# Editing a minibinder against a RusA family nuclease

The target is a RusA family crossover junction endodeoxyribonuclease from *Faecalibaculum rodentium*, possibly a single domain of it.

Target: MSQVEFSIPGDPCAKGRPRFIRATGQVMTPEKTANYEQLVKLSYLQQVERDKPLTGPLVAKIYANFAIPKSVSKKRQQRMMSRQEYPQKRPDADNLAKIVLDALNGIAYADDKEIVCLEVRKFWAEVPCVDVVLREI

Starting binder, 76 residues: QKEIWVYLPEFNGKEPLAVLIPSDSAEDAIKAVEEEFPDYAILFYNEYPLSADGSSSVLLFTLMKKEELEELEEEQ

Folding the sequences together gives this model.
Amino acid sequence: MSQVEFSIPGDPCAKGRPRFIRATGQVMTPEKTANYEQLVKLSYLQQVERDKPLTGPLVAKIYANFAIPKSVSKKRQQRMMSRQEYPQKRPDADNLAKIVLDALNGIAYADDKEIVCLEVRKFWAEVPCVDVVLREI
Amino acid sequence: QKEIWVYLPEFNGKEPLAVLIPSDSAEDAIKAVEEEFPDYAILFYNEYPLSADGSSSVLLFTLMKKEELEELEEEQ
């Protein structure tokens, strides 16, 4: 039974605000700009030490960790950290799952149709990220 | 500490990511990327936090070959 785990940094589906080094970055076409799917791919490639893709059937777990706002009371921050309160904000759970799983096609597995069980959860956390677990049944 | 991830958009398919030794600042990270990829220019980078206090983060650099960048600038 094989299992891999990795974490995608930043808020779920974060658009990011790039910091330009050269003015010419302003003329780049959209397809050359890194997007969230590429961040997902890079996170897998950096963190998972496998030469071969996983082989289905697979279980996937996607835990979206949203940054706890510093502007709310400490009492509310504690409720958020202890999972007594959940984020009700975008991206939608199904949209996040689609982006993450599509990005891993041909990389973590041949095709996301091999995923037969999918769990998506949203949590508040001090450090925003999306945690992914893929397991061969 | 700044983890340095380098994305090469034109490097299609296989190993589009390079990971360099972490740096103490964005300025040091920029120097490290320029030294490792002398035929490339840094267009921009994104920063993603890894700790709640912002003391640790990932810097994801997007590069372009200098020759390709010169061609785009001439077409403008």

In the starting model, the binder's third strand forms backbone hydrogen bonds with R19 and I21 in a target loop. Its first two strands lie against a target helix bearing Q38, L39, L42 and Q46. All structures and outcomes here are computed, with effects inferred by comparing predicted interfaces rather than measured.

## 1. Y7->E/I42->F

Binder Y7, in strand 1, touches target A34 and Q38; I42, in strand 3, touches target I21. Does this variant gain or lose affinity?

Prediction: It loses affinity, and the starting binder remains the working design.

No reliable pose emerges. Either replacing a ring with a charge or crowding target I21 could be responsible.

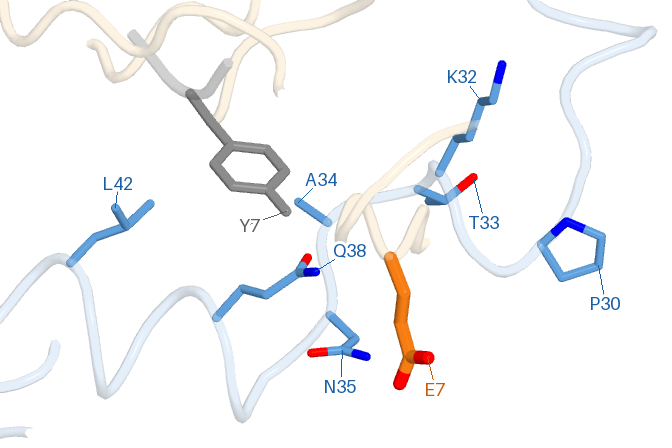
Y7->E on the earlier pose near target A34 and Q38, with the old side chain gray, the new orange and target residues blue. The close-ups each come from a single predicted structure, whose polar contacts are dashed; the discussion ignores those that don't recur across predictions.

## 2. P9->A/K14->R

Neither binder loop residue touches the target consistently. Does binding go down?

Prediction: No, it goes up, and this becomes the working design.

A9 grazes target Q38, while R14 finds no lasting partner. The pose shifts: binder Y7 gains target K41 and I107, L20 gains L42, and W5 leaves P9, L42 and S43. Removing proline may let the loop settle differently, though neither edit is tested alone.

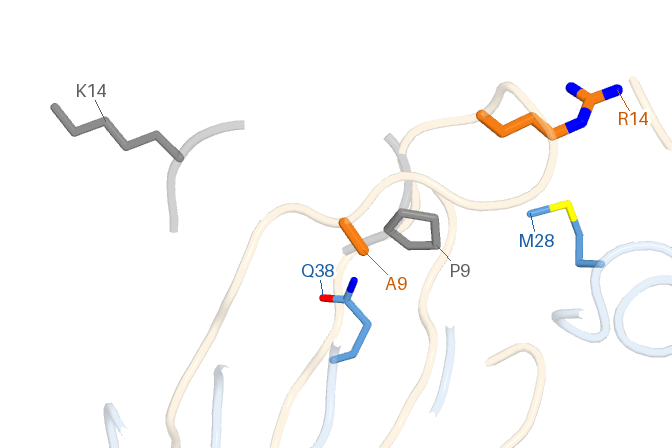
P9->A/K14->R with target M28 and Q38, the old binder overlaid on the new pose.

## 3. I42->F/L43->V

In strand 3, binder I42 contacts target I21. L43 makes backbone hydrogen bonds to target I21 and R22 and rests against M28. Does this pair improve affinity?

Prediction: No, it reduces affinity sharply.

The model cannot place the binder with confidence. Valine can make the same backbone bonds, so altered side-chain fit at either position seems the likelier cause.

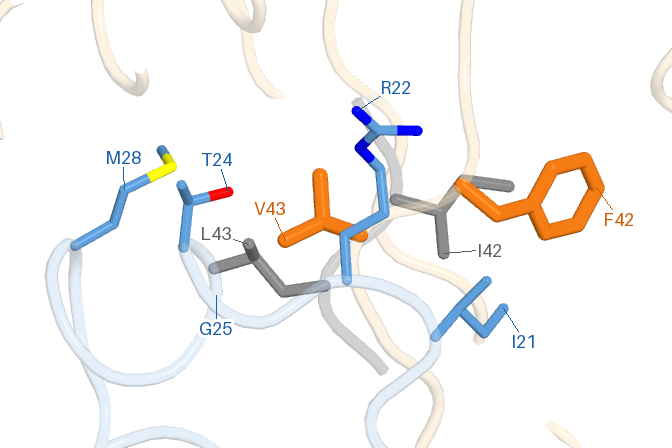
I42->F/L43->V beside target I21, R22 and M28.

## 4. L43->R/F44->Y

Beside binder L43 on the paired strand, F44 nestles among target P18, F20, G25, T29 and P30. True or false: this variant binds less tightly than the working design.

Prediction: True, much less tightly.

There is no dependable pose. Both edits add polarity to a largely nonpolar patch, where burying it is probably costly.

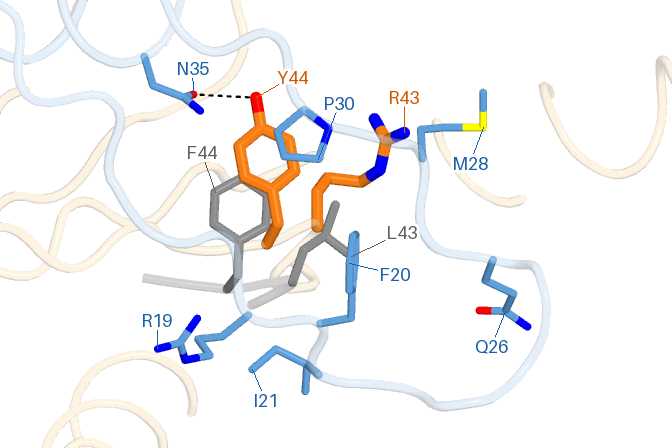
L43->R/F44->Y near target F20, M28 and P30.

## 5. A9->F/L72->S

Binder A9 only brushes target Q38, while L72, in helix 2, leans on target T24 and M28. Does binding rise?

Prediction: Yes, it rises, and both edits carry forward.

F9 reaches target T33 and Q38. S72 holds no contact, and binder E73 loses target T24. The new ring plausibly buries enough surface to outweigh those losses.

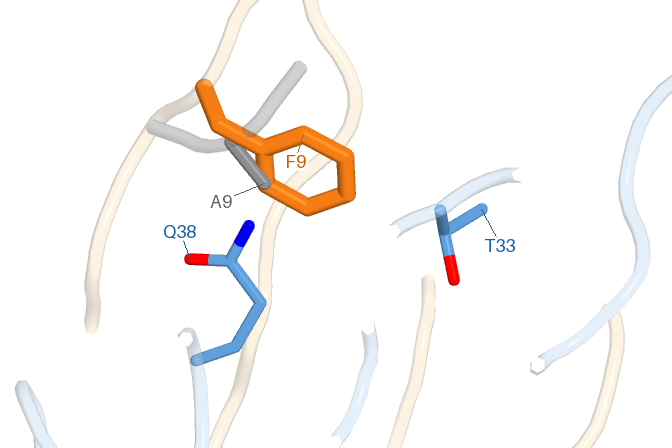
A9->F with target T33 and Q38.

## 6. F11->Y/L20->Q

Binder loop residue F11 touches target M28, K32 and T33; L20, in strand 2, meets target L42 and Q46. Is affinity gained or lost?

Prediction: Much of it is lost.

The binder has no convincing placement. Either new polar group may shed water without finding a hydrogen-bond partner.

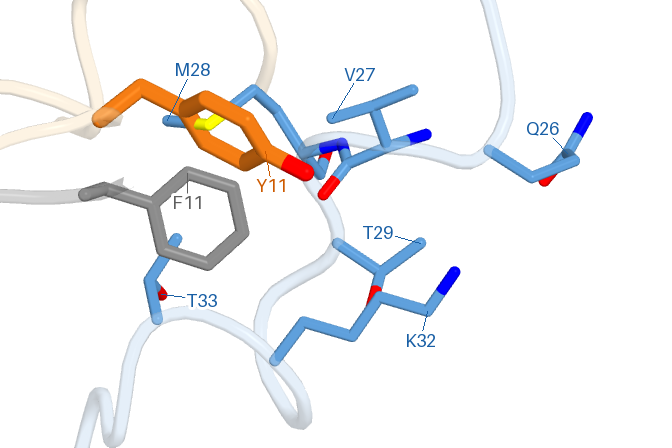
F11->Y on the earlier pose near target M28, K32 and T33.

## 7. Y7->I/S72->L

Binder Y7 now lies against target K41, L42 and I107, while S72 has no regular partner. Does binding drop?

Prediction: No, it increases, making this the working design.

I7 contacts target Q38, K41 and L42, and L72 returns to target T24. Binder E73 hydrogen-bonds to T24 too, and F9 gains target M28, though F44 loses T29. Isoleucine suits strands and leucine suits helices, so both may help.

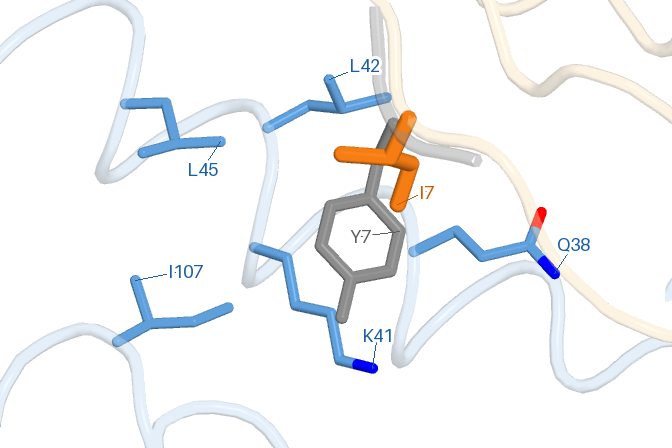
Y7->I with target Q38, K41, L42 and I107.

## 8. F9->A/L50->M

Binder F9 spans target M28, T33 and Q38; loop residue L50 skims target P9 and V127. Is this a gain in affinity?

Prediction: No, it is a large loss.

No trustworthy pose remains. Alanine served at position 9 earlier, but it cannot cover the ring's surface, making it the likelier culprit.

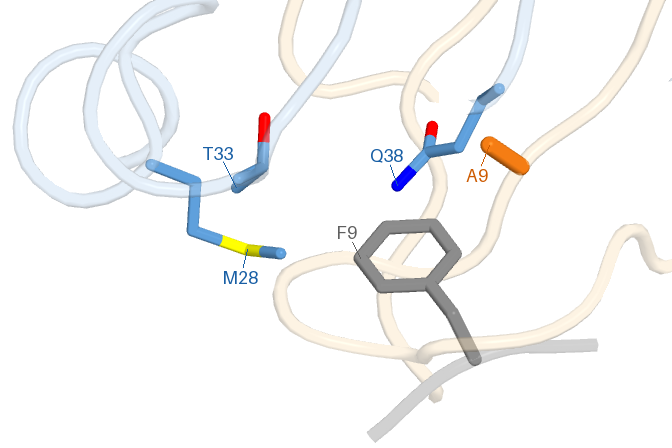
F9->A on the earlier pose beside target M28, T33 and Q38.

## 9. I7->T/F9->A

Binder I7 touches target Q38, K41 and L42, next to F9's patch of M28, T33 and Q38. True or false: this variant binds more weakly.

Prediction: True, far more weakly.

T7 keeps only target L42, and A9 scarcely reaches M28. The pose moves: binder F11 loses target M28 and T33, while P16 picks up L42 and L45. Two smaller side chains apparently leave this face poorly anchored.

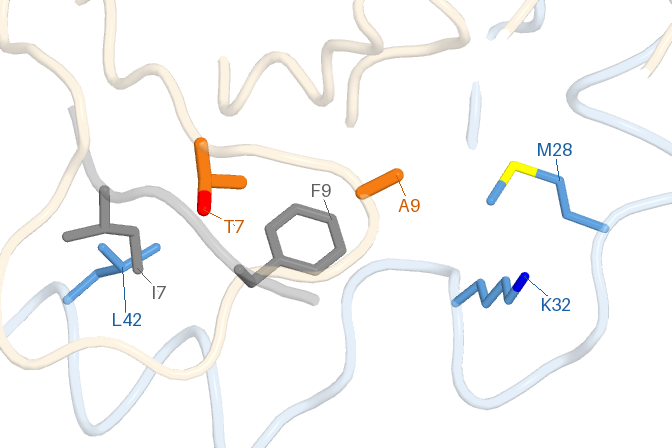
I7->T/F9->A with target M28, K32 and L42, the old binder overlaid on the new pose.

## 10. F44->N/S56->E

Binder F44 now sits among target P18, F20, G25, M28 and P30; loop residue S56 makes no sustained contact. Does binding strengthen?

Prediction: No, it falls steeply.

The pose becomes uncertain. Small, polar asparagine is probably a poor filler for this hydrophobic pocket, although E56 may contribute.

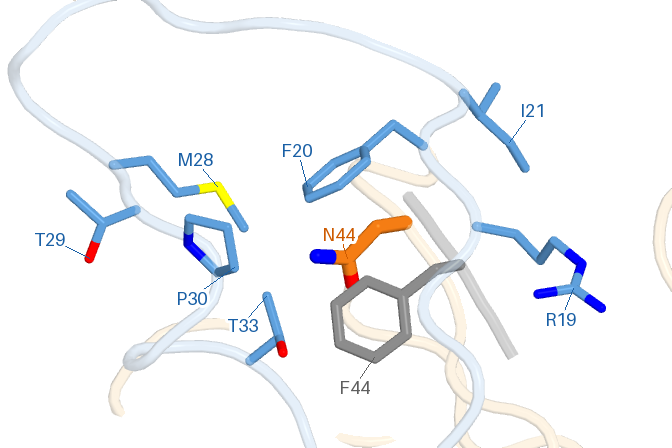
F44->N near target F20, M28 and P30.

## 11. F44->V/L72->T

Binder F44 occupies that same pocket, and L72 rests on target T24. Does the variant gain or lose affinity?

Prediction: It loses a great deal.

No firm pose appears. Valine is hydrophobic but may be too short, and threonine is less comfortable in a helix than leucine.

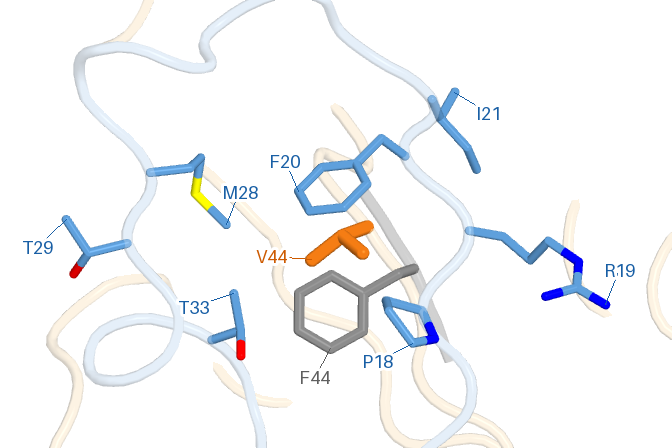
F44->V near target P18, F20 and M28.

## 12. A52->E/L72->R

Binder loop residue A52 touches target E126, and L72 touches target T24. Does binding go down?

Prediction: Yes, a long way.

The model settles on no clear arrangement. Repulsion seems plausible at both sites: E52 would face target E126, and R72 could approach target R22.

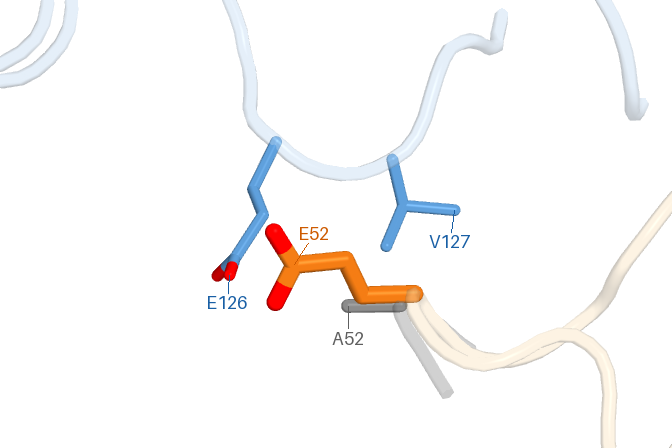
A52->E on the earlier pose beside target E126 and V127.

## 13. E73->R/Q76->N

Binder E73, in helix 2, hydrogen-bonds to target T24; terminal Q76 grazes target V27. Do these edits raise affinity?

Prediction: No, they lower it greatly.

R73 merely brushes target R22, and N76 keeps no partner. Binder F11, P16 and I42 each lose a contact. The missing hydrogen bond and neighboring positive charges may explain the decline.

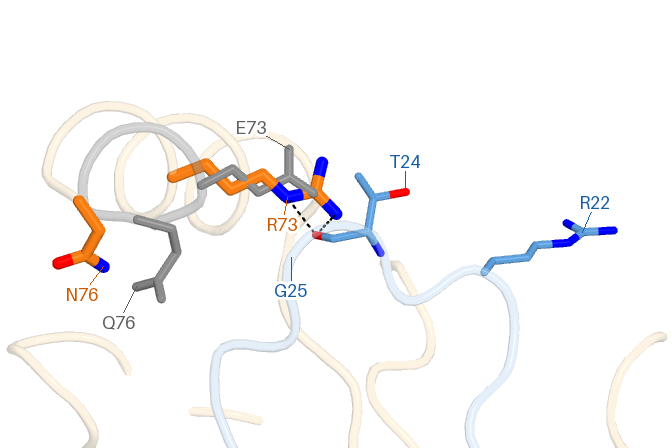
E73->R/Q76->N with target R22, T24 and G25, the old binder overlaid on the new pose.

## 14. A18->T/F44->W

Binder A18, in strand 2, touches target Q38, while F44 fills the pocket by target P18 and F20. True or false: binding weakens.

Prediction: True, and by a wide margin.

T18 hydrogen-bonds to target Q38 and reaches L42; W44 trades target P18 for T29. However, binder F9 loses target M28, and both F9 and F11 lose T33. The added bulk may push that aromatic loop away.

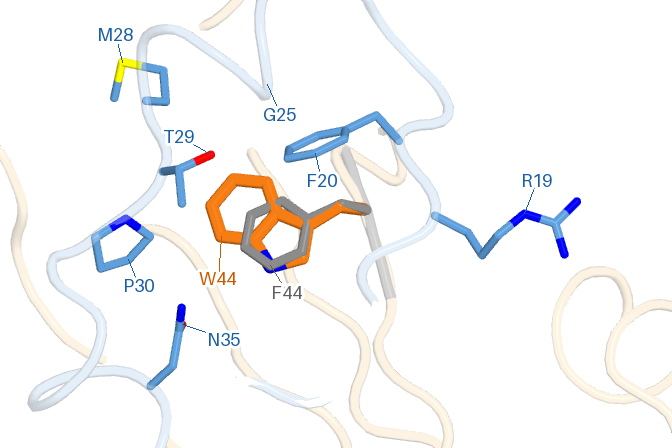
F44->W among target F20, M28, T29 and P30.

## 15. I7->Y/F44->D

Binder I7 contacts target Q38, K41 and L42, and F44 holds its pocket. Does binding rise?

Prediction: No, it falls.

Y7 swaps target Q38 for I107. D44 gives up the pocket contacts and hydrogen-bonds to target T33, which binder F9 and F11 lose. Lost hydrophobic packing probably hurts, but the contacts do not clearly explain why this decline is milder than in other position 44 variants.

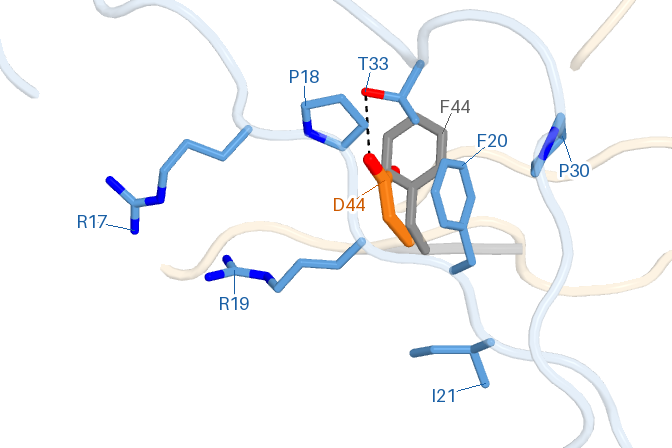
F44->D near target P18, F20 and T33.

## 16. L43->D/Q76->F

Binder L43 pairs its backbone with target I21 and R22 and contacts R22, G25 and M28; Q76 skims target V27. Is affinity gained or lost?

Prediction: It is lost, heavily.

No credible pose results. Despite nearby target R22, aspartate probably suits neither the strand nor the packing against M28.

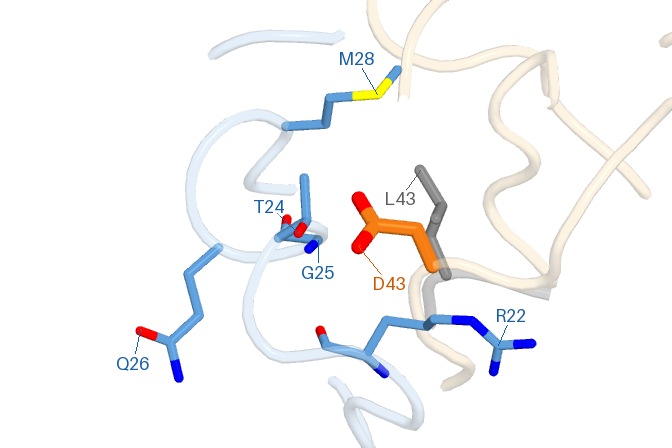
L43->D on the earlier pose beside target R22, G25 and M28.

## 17. L43->A/N46->D

Along strand 3, binder L43 covers target R22, G25 and M28, while N46 hydrogen-bonds to the backbone of target R17 and touches P18. Does binding drop?

Prediction: Yes, substantially.

The binder's position is unresolved. Alanine removes most of leucine's packing surface, and aspartate lacks asparagine's side-chain hydrogen-bond donor; either could matter.

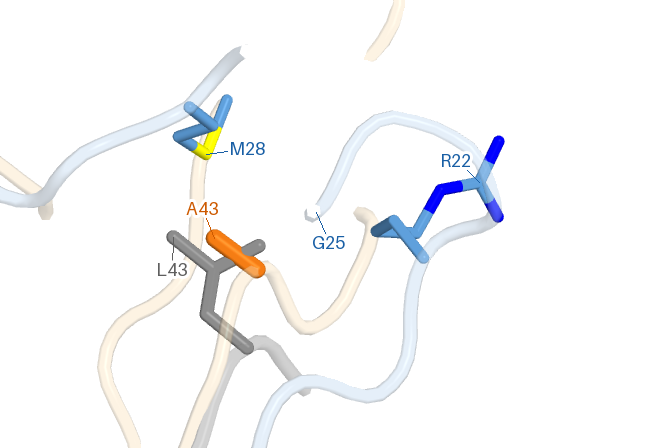
L43->A beside target R22, G25 and M28.

## What this target wants

The best design is variant 7: QKEIWVILFEFNGREPLAVLIPSDSAEDAIKAVEEEFPDYAILFYNEYPLSADGSSSVLLFTLMKKEELEELEEEQ

Its net edits are Y7->I/P9->F/K14->R. Its modelled interface is confident, and its predicted binding is far better than the start's.

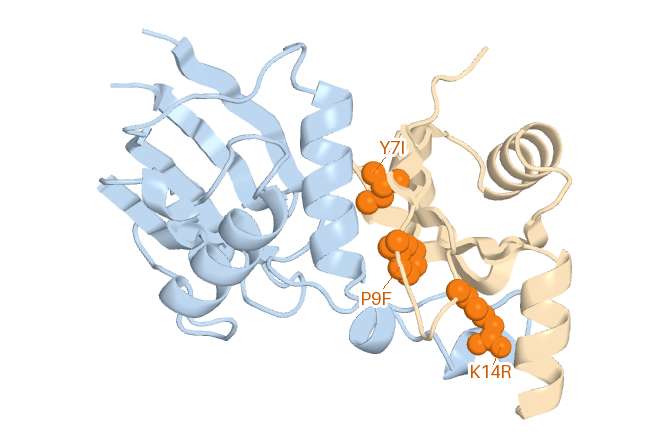
The final complex, with the target pale blue, the binder pale orange and side chains differing from the start as orange spheres.

The predictions favor a binder strand, positions 43 to 46, running along target R17 to R22. It carries leucine at 43 against target M28 and phenylalanine at 44 among target P18, F20 and P30. Every variant replacing either fares worse, though all include a second edit.

They also favor hydrophobic cover nearby: branched I7 against target Q38, K41 and L42, and the rings of F9 and F11 over target M28 and T33. In the binder's second helix, L72 and a hydrogen-bonding E73 suit target T24.

The models argue against shrinking these hydrophobic anchors, putting polar groups in their place, or adding bulk at binder positions 42 and 44. Negative charge facing target E126 and positive charge near target R22 also look best avoided.